# Mutants of a nanobody designed against restriction endonuclease subunit S

Target, restriction endonuclease subunit S from Enterobacteriaceae: MSCRYLKIEDFCSTGSGGTPSRAKPEYYEGGDIPWIKSGDLKDSKIYEANEYITAAGLENSSAKIVEKDSILIAMYGATVGRLAILGINAATNQAICNIRPEKTIAD

Starting nanobody, numbered sequentially rather than by an antibody scheme: QLQLVESGGGLVQAGGSLRLSCTASGSYFLMGWFRQGPGKEREFVAVIITSDGRTYYVDSVKGRFTISRDNAKNTLYLQMNSLKSEDTAVYYCAAMTFRDDKLYSYWGKGTRVTVSS

All structures and binding changes were predicted by a computational model, and none was measured.

## Tyr56 to Met

The Tyr56 to Met mutant underperformed its parent, the starting design, in predicted binding. The mutation replaced an aromatic ring in the binder's second complementarity-determining region (CDR2) with a flexible thioether. Neither protein could be placed reliably on the target, so contacts could not explain the loss.

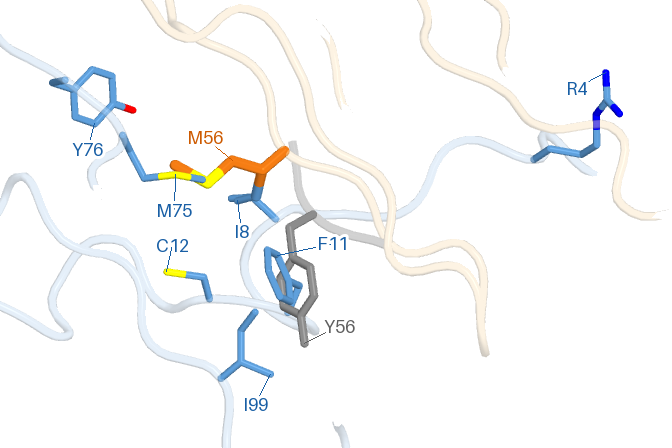
Binder Tyr56 (gray) to Met (orange), with target residues including Phe11, Cys12, Met75 and Ile99 in blue. Here and below, any dashes link polar atoms that lie close in one sampled model; the discussion ignores those that don't recur across predictions.

## Asp52 to Gly, Arg54 to Gln, Thr55 to Asp and Tyr56 to Trp

Following mutation of Asp52 to Gly, Arg54 to Gln, Thr55 to Asp and Tyr56 to Trp, predicted binding was reduced. The set redistributed charge in CDR2 and enlarged its aromatic residue. The binding mode remained uncertain, and no single mutation could be blamed.

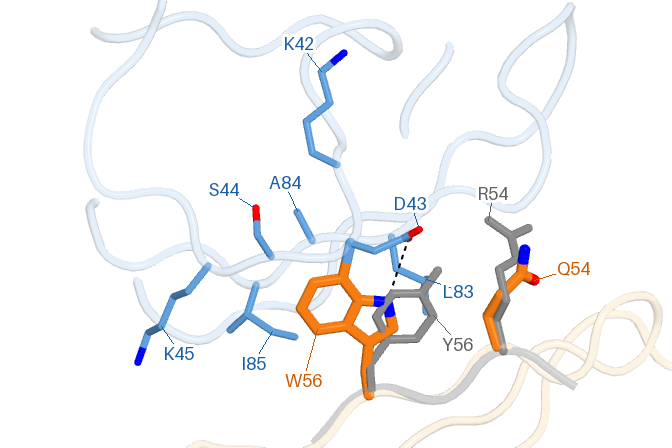
Tyr56 to Trp and Arg54 to Gln, with the parent overlaid on the mutant pose and target Asp43, Lys45, Leu83 and Ile85 shown.

## Phe98 to Ile

Computationally, the binder carrying Phe98 to Ile bound less favorably than the parent. This CDR3 position stayed hydrophobic but lost its ring. No dependable contacts were available to account for the result.

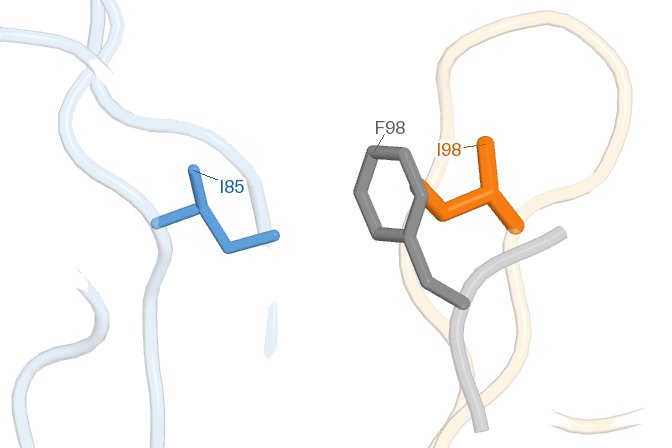
Phe98 to Ile, with target Ile85.

## Ile49 to Asn

According to the structural model, Ile49 to Asn decreased binding. A polar amide replaced a branched hydrocarbon near the start of CDR2, but the binder's placement was too uncertain to show why this mattered.

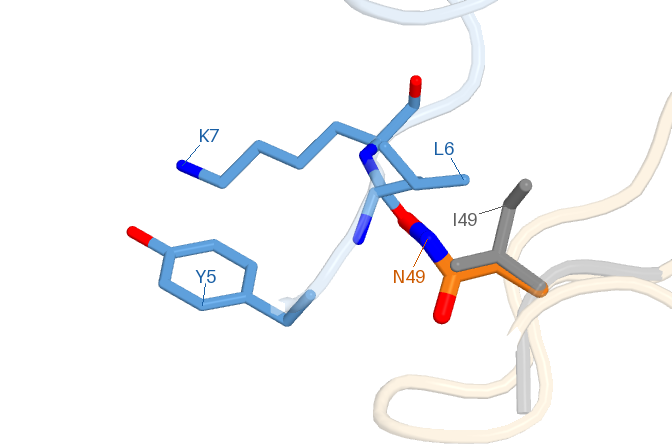
Ile49 to Asn, with the parent overlaid on the mutant pose and target Tyr5, Leu6 and Lys7 shown.

## Ile49 to Phe

Ile49 to Phe left the binder's predicted hold on the target looser than the parent's. Isoleucine was thus preferred to both a polar and a larger aromatic residue, although the geometry was again unresolved.

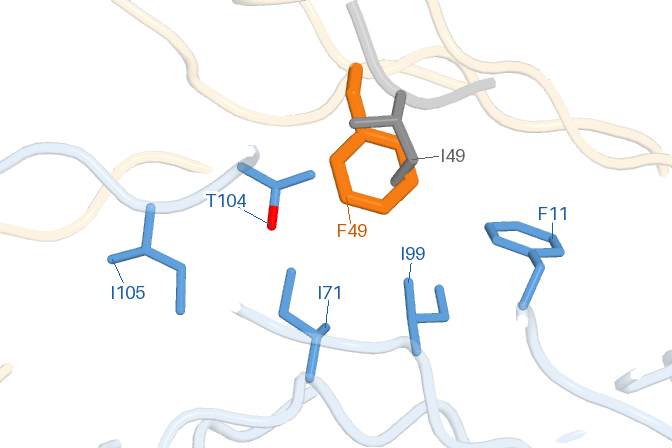
Ile49 to Phe, with target Phe11, Ile71, Ile99 and Ile105.

## Ser105 to Phe

The Ser105 to Phe mutant, built from the same parent, was predicted to be the weaker binder. Adding a large hydrophobic group late in CDR3 did not produce a well-defined complex.

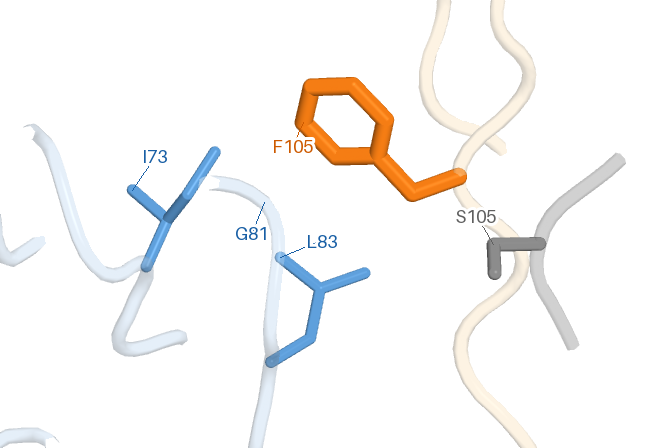
Ser105 to Phe, with target Ile73, Gly81 and Leu83.

## Phe29 to Tyr

In modelled binding, the Phe29 to Tyr mutant fell short of the parent. The mutation added only a hydroxyl to a CDR1 ring, and neither structure was certain enough to reveal its surroundings.

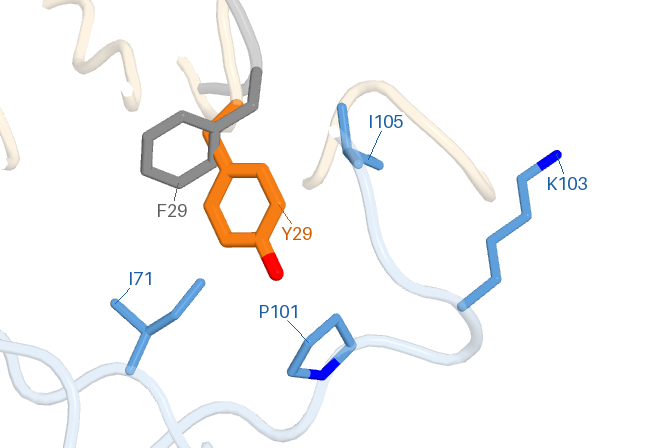
Phe29 to Tyr, with target Ile71, Pro101, Lys103 and Ile105.

## Ser51 to Phe, Arg54 to Tyr, Tyr56 to Arg and Leu103 to Glu

After mutation of Ser51 to Phe, Arg54 to Tyr, Tyr56 to Arg and Leu103 to Glu, computed binding was reduced. The set rearranged aromatic and charged groups in CDR2 and put an acid at a hydrophobic CDR3 position. Their effects could not be separated, and the binder's orientation stayed unclear.

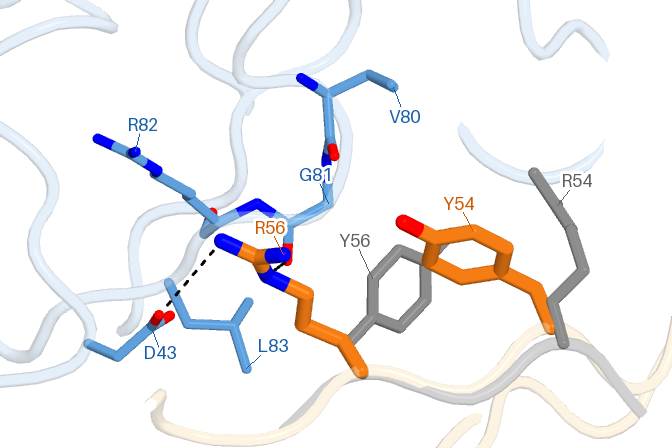
Tyr56 to Arg and Arg54 to Tyr, with the parent overlaid on the mutant pose and target Asp43, Val80, Arg82 and Leu83 shown.

## Phe98 to Tyr

Computationally, the binder carrying Phe98 to Tyr bound more favorably than the starting design, and it became the parent. The complex could now be modelled with confidence, with Tyr98 resting against Ile85 on a target strand. Tyrosine kept the ring that isoleucine had removed, and its hydroxyl may have suited a partly exposed site, although no hydrogen bond to the target explained the gain.

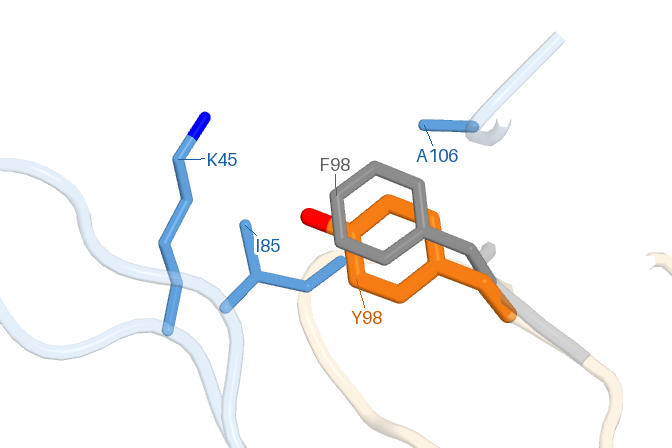
Phe98 to Tyr, with target Lys45, Ile85 and Ala106.

## Arg54 to Ile, Met96 to Trp, Arg99 to Ser and Leu103 to Ile

According to the model, Arg54 to Ile, Met96 to Trp, Arg99 to Ser and Leu103 to Ile together greatly increased binding, and all four were carried forward.

In CDR3, Trp96 kept methionine's contact with target Leu83 and added a hydrogen bond to the backbone of target Gly81. Ile103, like leucine, formed a main-chain hydrogen bond with target Asp43 and lay against target Asp43, Leu83, Ala84 and Ile85. In CDR2, Ile54 only grazed target Arg100, whose backbone had been hydrogen-bonded to Arg54. Binder position 99 made no lasting contact in either form.

Elsewhere, binder Phe29, Leu30 and Ile49 gained contacts with target Leu83, Ile99 and Arg100, respectively. Broader hydrophobic packing was a plausible cause of the gain, but no mutation could be credited individually.

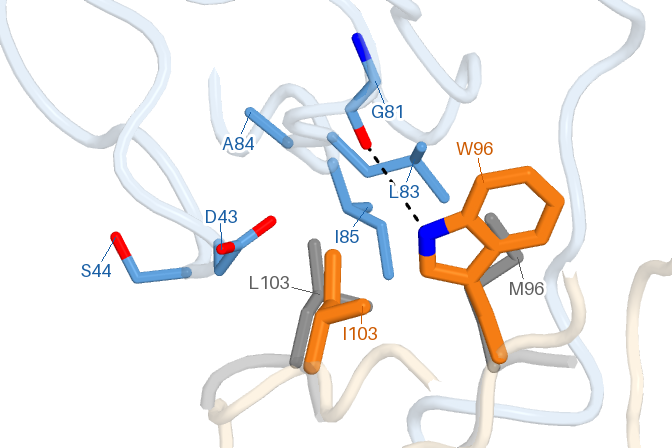
Leu103 to Ile and Met96 to Trp, with target Asp43, Gly81, Leu83 and Ile85.

## Ile103 to Arg

Ile103 to Arg left the predicted hold on the target far looser, and the mutant could no longer be positioned reliably. Isoleucine had covered target Leu83, Ala84 and Ile85 while its backbone paired with target Asp43. A long, charged side chain probably suited this nonpolar patch poorly, despite the nearby acid.

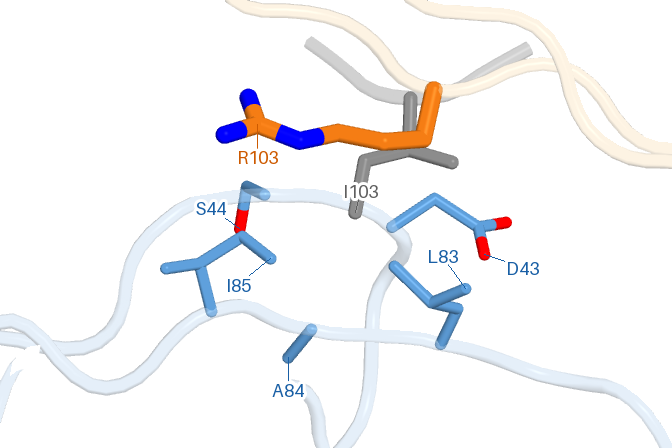
Ile103 to Arg, with target Asp43, Leu83, Ala84 and Ile85.

## Tyr98 to Pro

The Tyr98 to Pro mutant was predicted to be a weaker binder than its parent. Tyrosine had touched target Ile85 and Ile105, whereas proline reached only the latter. Binder Asp101 lost its packing and main-chain hydrogen bond with target Lys45, and binder Phe29 lost contact with target Leu83. Proline's restricted backbone may have distorted CDR3, outweighing a new hydrogen bond from binder Lys62 to target Ser13.

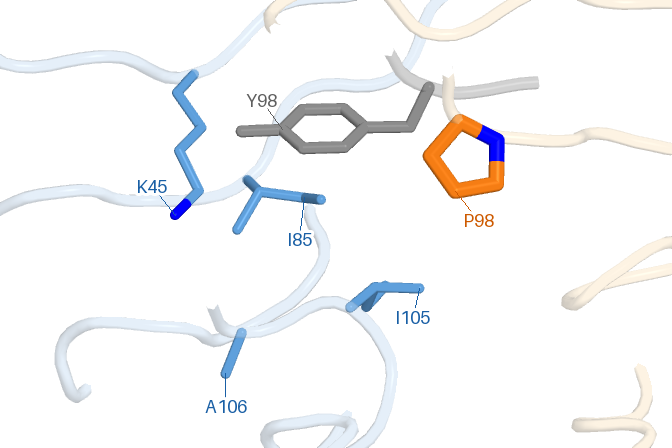
Tyr98 to Pro, with target Lys45, Ile85, Ile105 and Ala106.

## Val47 to Met, Asp52 to Glu, Tyr56 to Met and Trp96 to Val

The mutant combining Val47 to Met, Asp52 to Glu, Tyr56 to Met and Trp96 to Val greatly underperformed the parent in predicted binding, and had no well-defined binding mode.

In the parent, Val47 touched target Ile73 and Asp52 formed a salt bridge with target Arg100. Binder Tyr56 contacted target Cys12, Ile99 and the Arg100 backbone, while binder Trp96 engaged target Gly81 and Leu83. Disturbing so many anchors may have undone the interface, but their separate contributions were unknown.

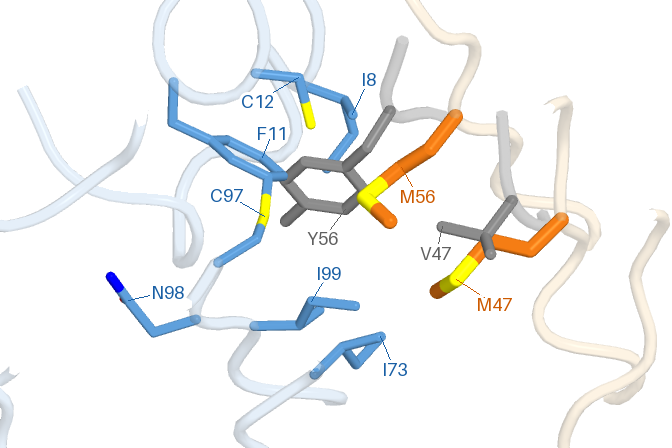
Tyr56 to Met and Val47 to Met, with target Cys12, Ile73, Cys97 and Ile99.

## Val47 to Ile

Following mutation of Val47 to Ile, predicted binding was reduced. This framework residue just before CDR2 kept its contact with target Ile73 and also reached target Ile99, which binder Leu30 no longer touched. The extra carbon appeared to redistribute packing rather than extend it.

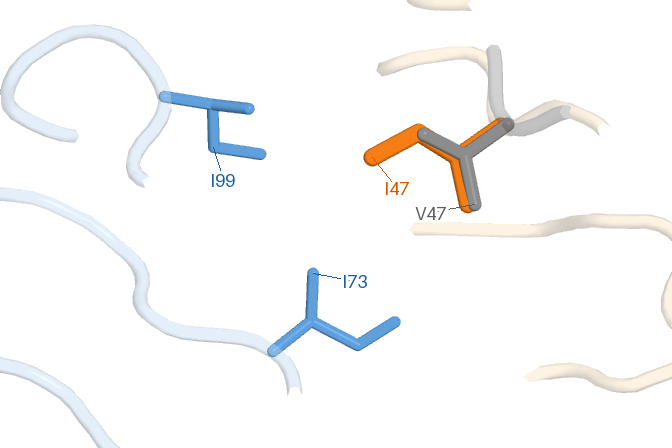
Val47 to Ile, with target Ile73 and Ile99.

## Ile103 to His

Computationally, the binder carrying Ile103 to His bound unfavorably compared with the parent. Histidine retained isoleucine's contacts, added packing with target Ser44, and formed further hydrogen bonds to the backbones of target Asp43 and Ser44.

However, the binder shifted. Its Ile49 moved from target Arg100 to Ile71 and Pro101, and its Asp52 bonded to the backbone of target Glu102, while its Leu30 and Arg42 lost target Ile99 and Val80, respectively. The added hydrogen bonds may not have repaid the cost of this rearrangement and of placing a polar ring on a nonpolar patch.

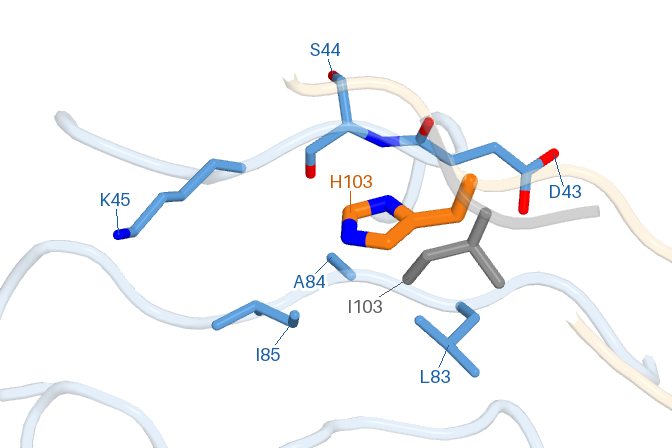
Ile103 to His, with target Asp43, Ser44, Leu83 and Ile85.

## Tyr56 to Met

Tyr56 to Met tightened the predicted hold on the target, and this mutant became the parent. Tyrosine had lain against target Cys12 and Ile99 and hydrogen-bonded to the backbone of target Arg100. Methionine instead fitted against target Gly15, Cys97 and Ile99. Binder Leu30 moved from target Ile99 to Ile71, binder Ile49 exchanged target Arg100 for Ile71 and Pro101, and binder Asp52 lost its salt bridge.

The flexible side chain may have let the hydrophobic surfaces settle together. The same mutation had been unfavorable in the starting design, so its benefit apparently depended on the mutations acquired since.

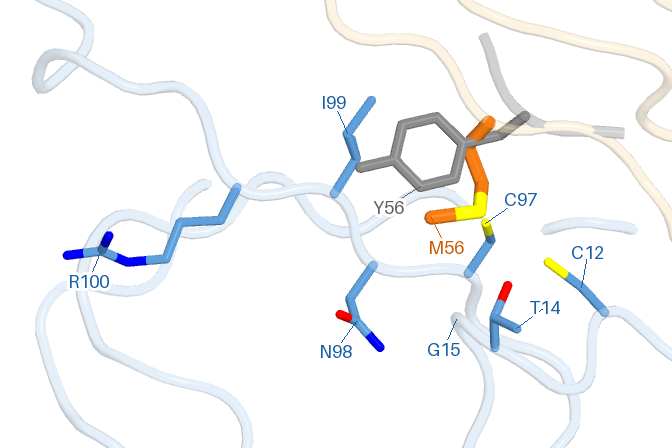
Tyr56 to Met, with target Cys12, Gly15, Cys97, Ile99 and Arg100.

## Ile54 to Tyr

The Ile54 to Tyr mutant, built from the new parent, was the weaker binder in the model. Tyrosine kept isoleucine's contact with target Ile99 and added target Arg100, which also regained its contact with binder Ile49 and its salt bridge with binder Asp52. Binder Phe34 replaced Val47 against target Ile73, and binder Leu30 and Ile49 both lost target Ile71. This suggested that packing on the hydrophobic strand was worth more than engaging the arginine-bearing loop.

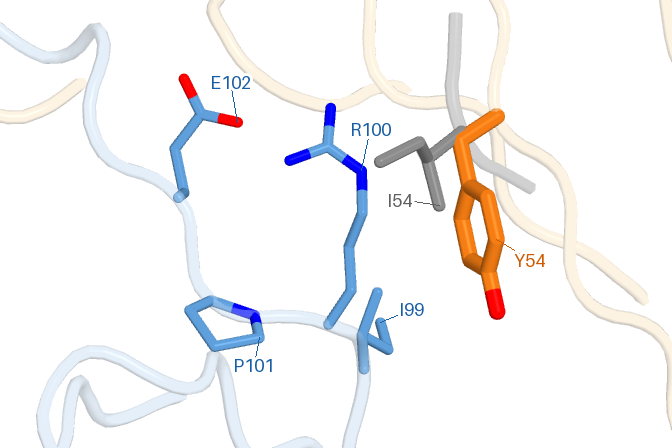
Ile54 to Tyr, with target Ile99, Arg100, Pro101 and Glu102.

## Phe29 to Tyr, Val47 to Tyr, Tyr98 to Thr and Asp100 to Asn

The mutant combining Phe29 to Tyr, Val47 to Tyr, Tyr98 to Thr and Asp100 to Asn fell far below the parent in predicted binding. Binder Tyr29 kept target Ile71 but lost target Leu83 and Ile105, while binder Tyr47 still touched target Ile73. The small Thr98 side chain preserved none of tyrosine's contacts with target Ile85, Ile105 and Ala106. Binder Asn100 removed a close approach of like charges with target Asp107, but the backbone hydrogen bond to that residue also disappeared.

The binder shifted as well, with its Leu30 and Ile49 leaving target Ile71 and the latter also leaving target Pro101. Widespread loss of packing probably drove the result, although no one mutation could be held responsible.

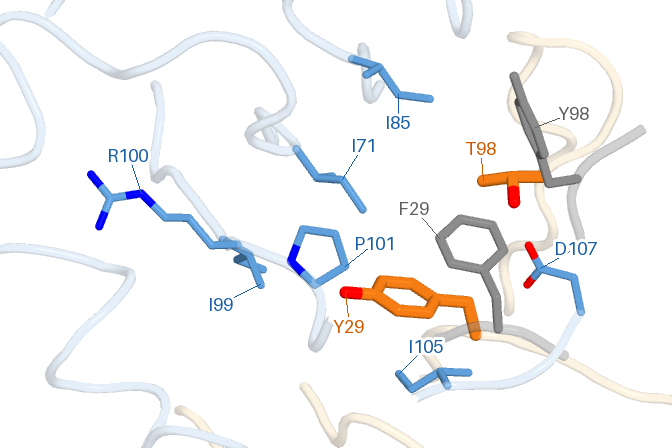
Phe29 to Tyr and Tyr98 to Thr, with target Ile71, Ile85, Ile105 and Asp107.

## The highest-ranked design

The best design carried Arg54 to Ile, Tyr56 to Met, Met96 to Trp, Phe98 to Tyr, Arg99 to Ser and Leu103 to Ile. It was predicted to bind far better than the starting design, through a confidently modelled interface.

Its sequence was: QLQLVESGGGLVQAGGSLRLSCTASGSYFLMGWFRQGPGKEREFVAVIITSDGITMYVDSVKGRFTISRDNAKNTLYLQMNSLKSEDTAVYYCAAWTYSDDKIYSYWGKGTRVTVSS

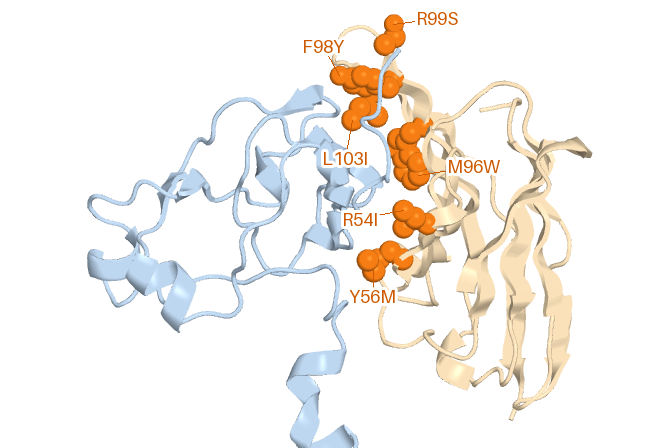
The final complex, with the target in pale blue, the binder in pale orange and side chains differing from the start as orange spheres.

## What the predictions favored

The predictions favored hydrophobic coverage of the target strands bearing Ile71, Ile73, Leu83, Ile85 and Ile99. In the binder's CDR3, this meant tryptophan at 96 against target Leu83, tyrosine at 98 across target Ile85 and Ile105, and an aliphatic residue at 103. Binder Phe29, Leu30, Val47 and Ile49 covered the target's Ile71 and Ile73 region. Against target Ile99, isoleucine was preferred to tyrosine at binder position 54, as was methionine at 56 once the surrounding interface was established.

Main-chain hydrogen bonds joined binder Phe44, Asp101 and Ile103 to target Met75, Lys45 and Asp43, respectively. The binder's framework aromatics Phe34, Phe44 and Trp107 added packing, but were never varied.

The predictions disfavored arginine or histidine at binder position 103, loss of the aromatic ring at 98, and extra bulk at 47 or 54. Added hydrogen bonds or a salt bridge to target Arg100 did not improve predicted binding in mutants that also gave up established hydrophobic contacts.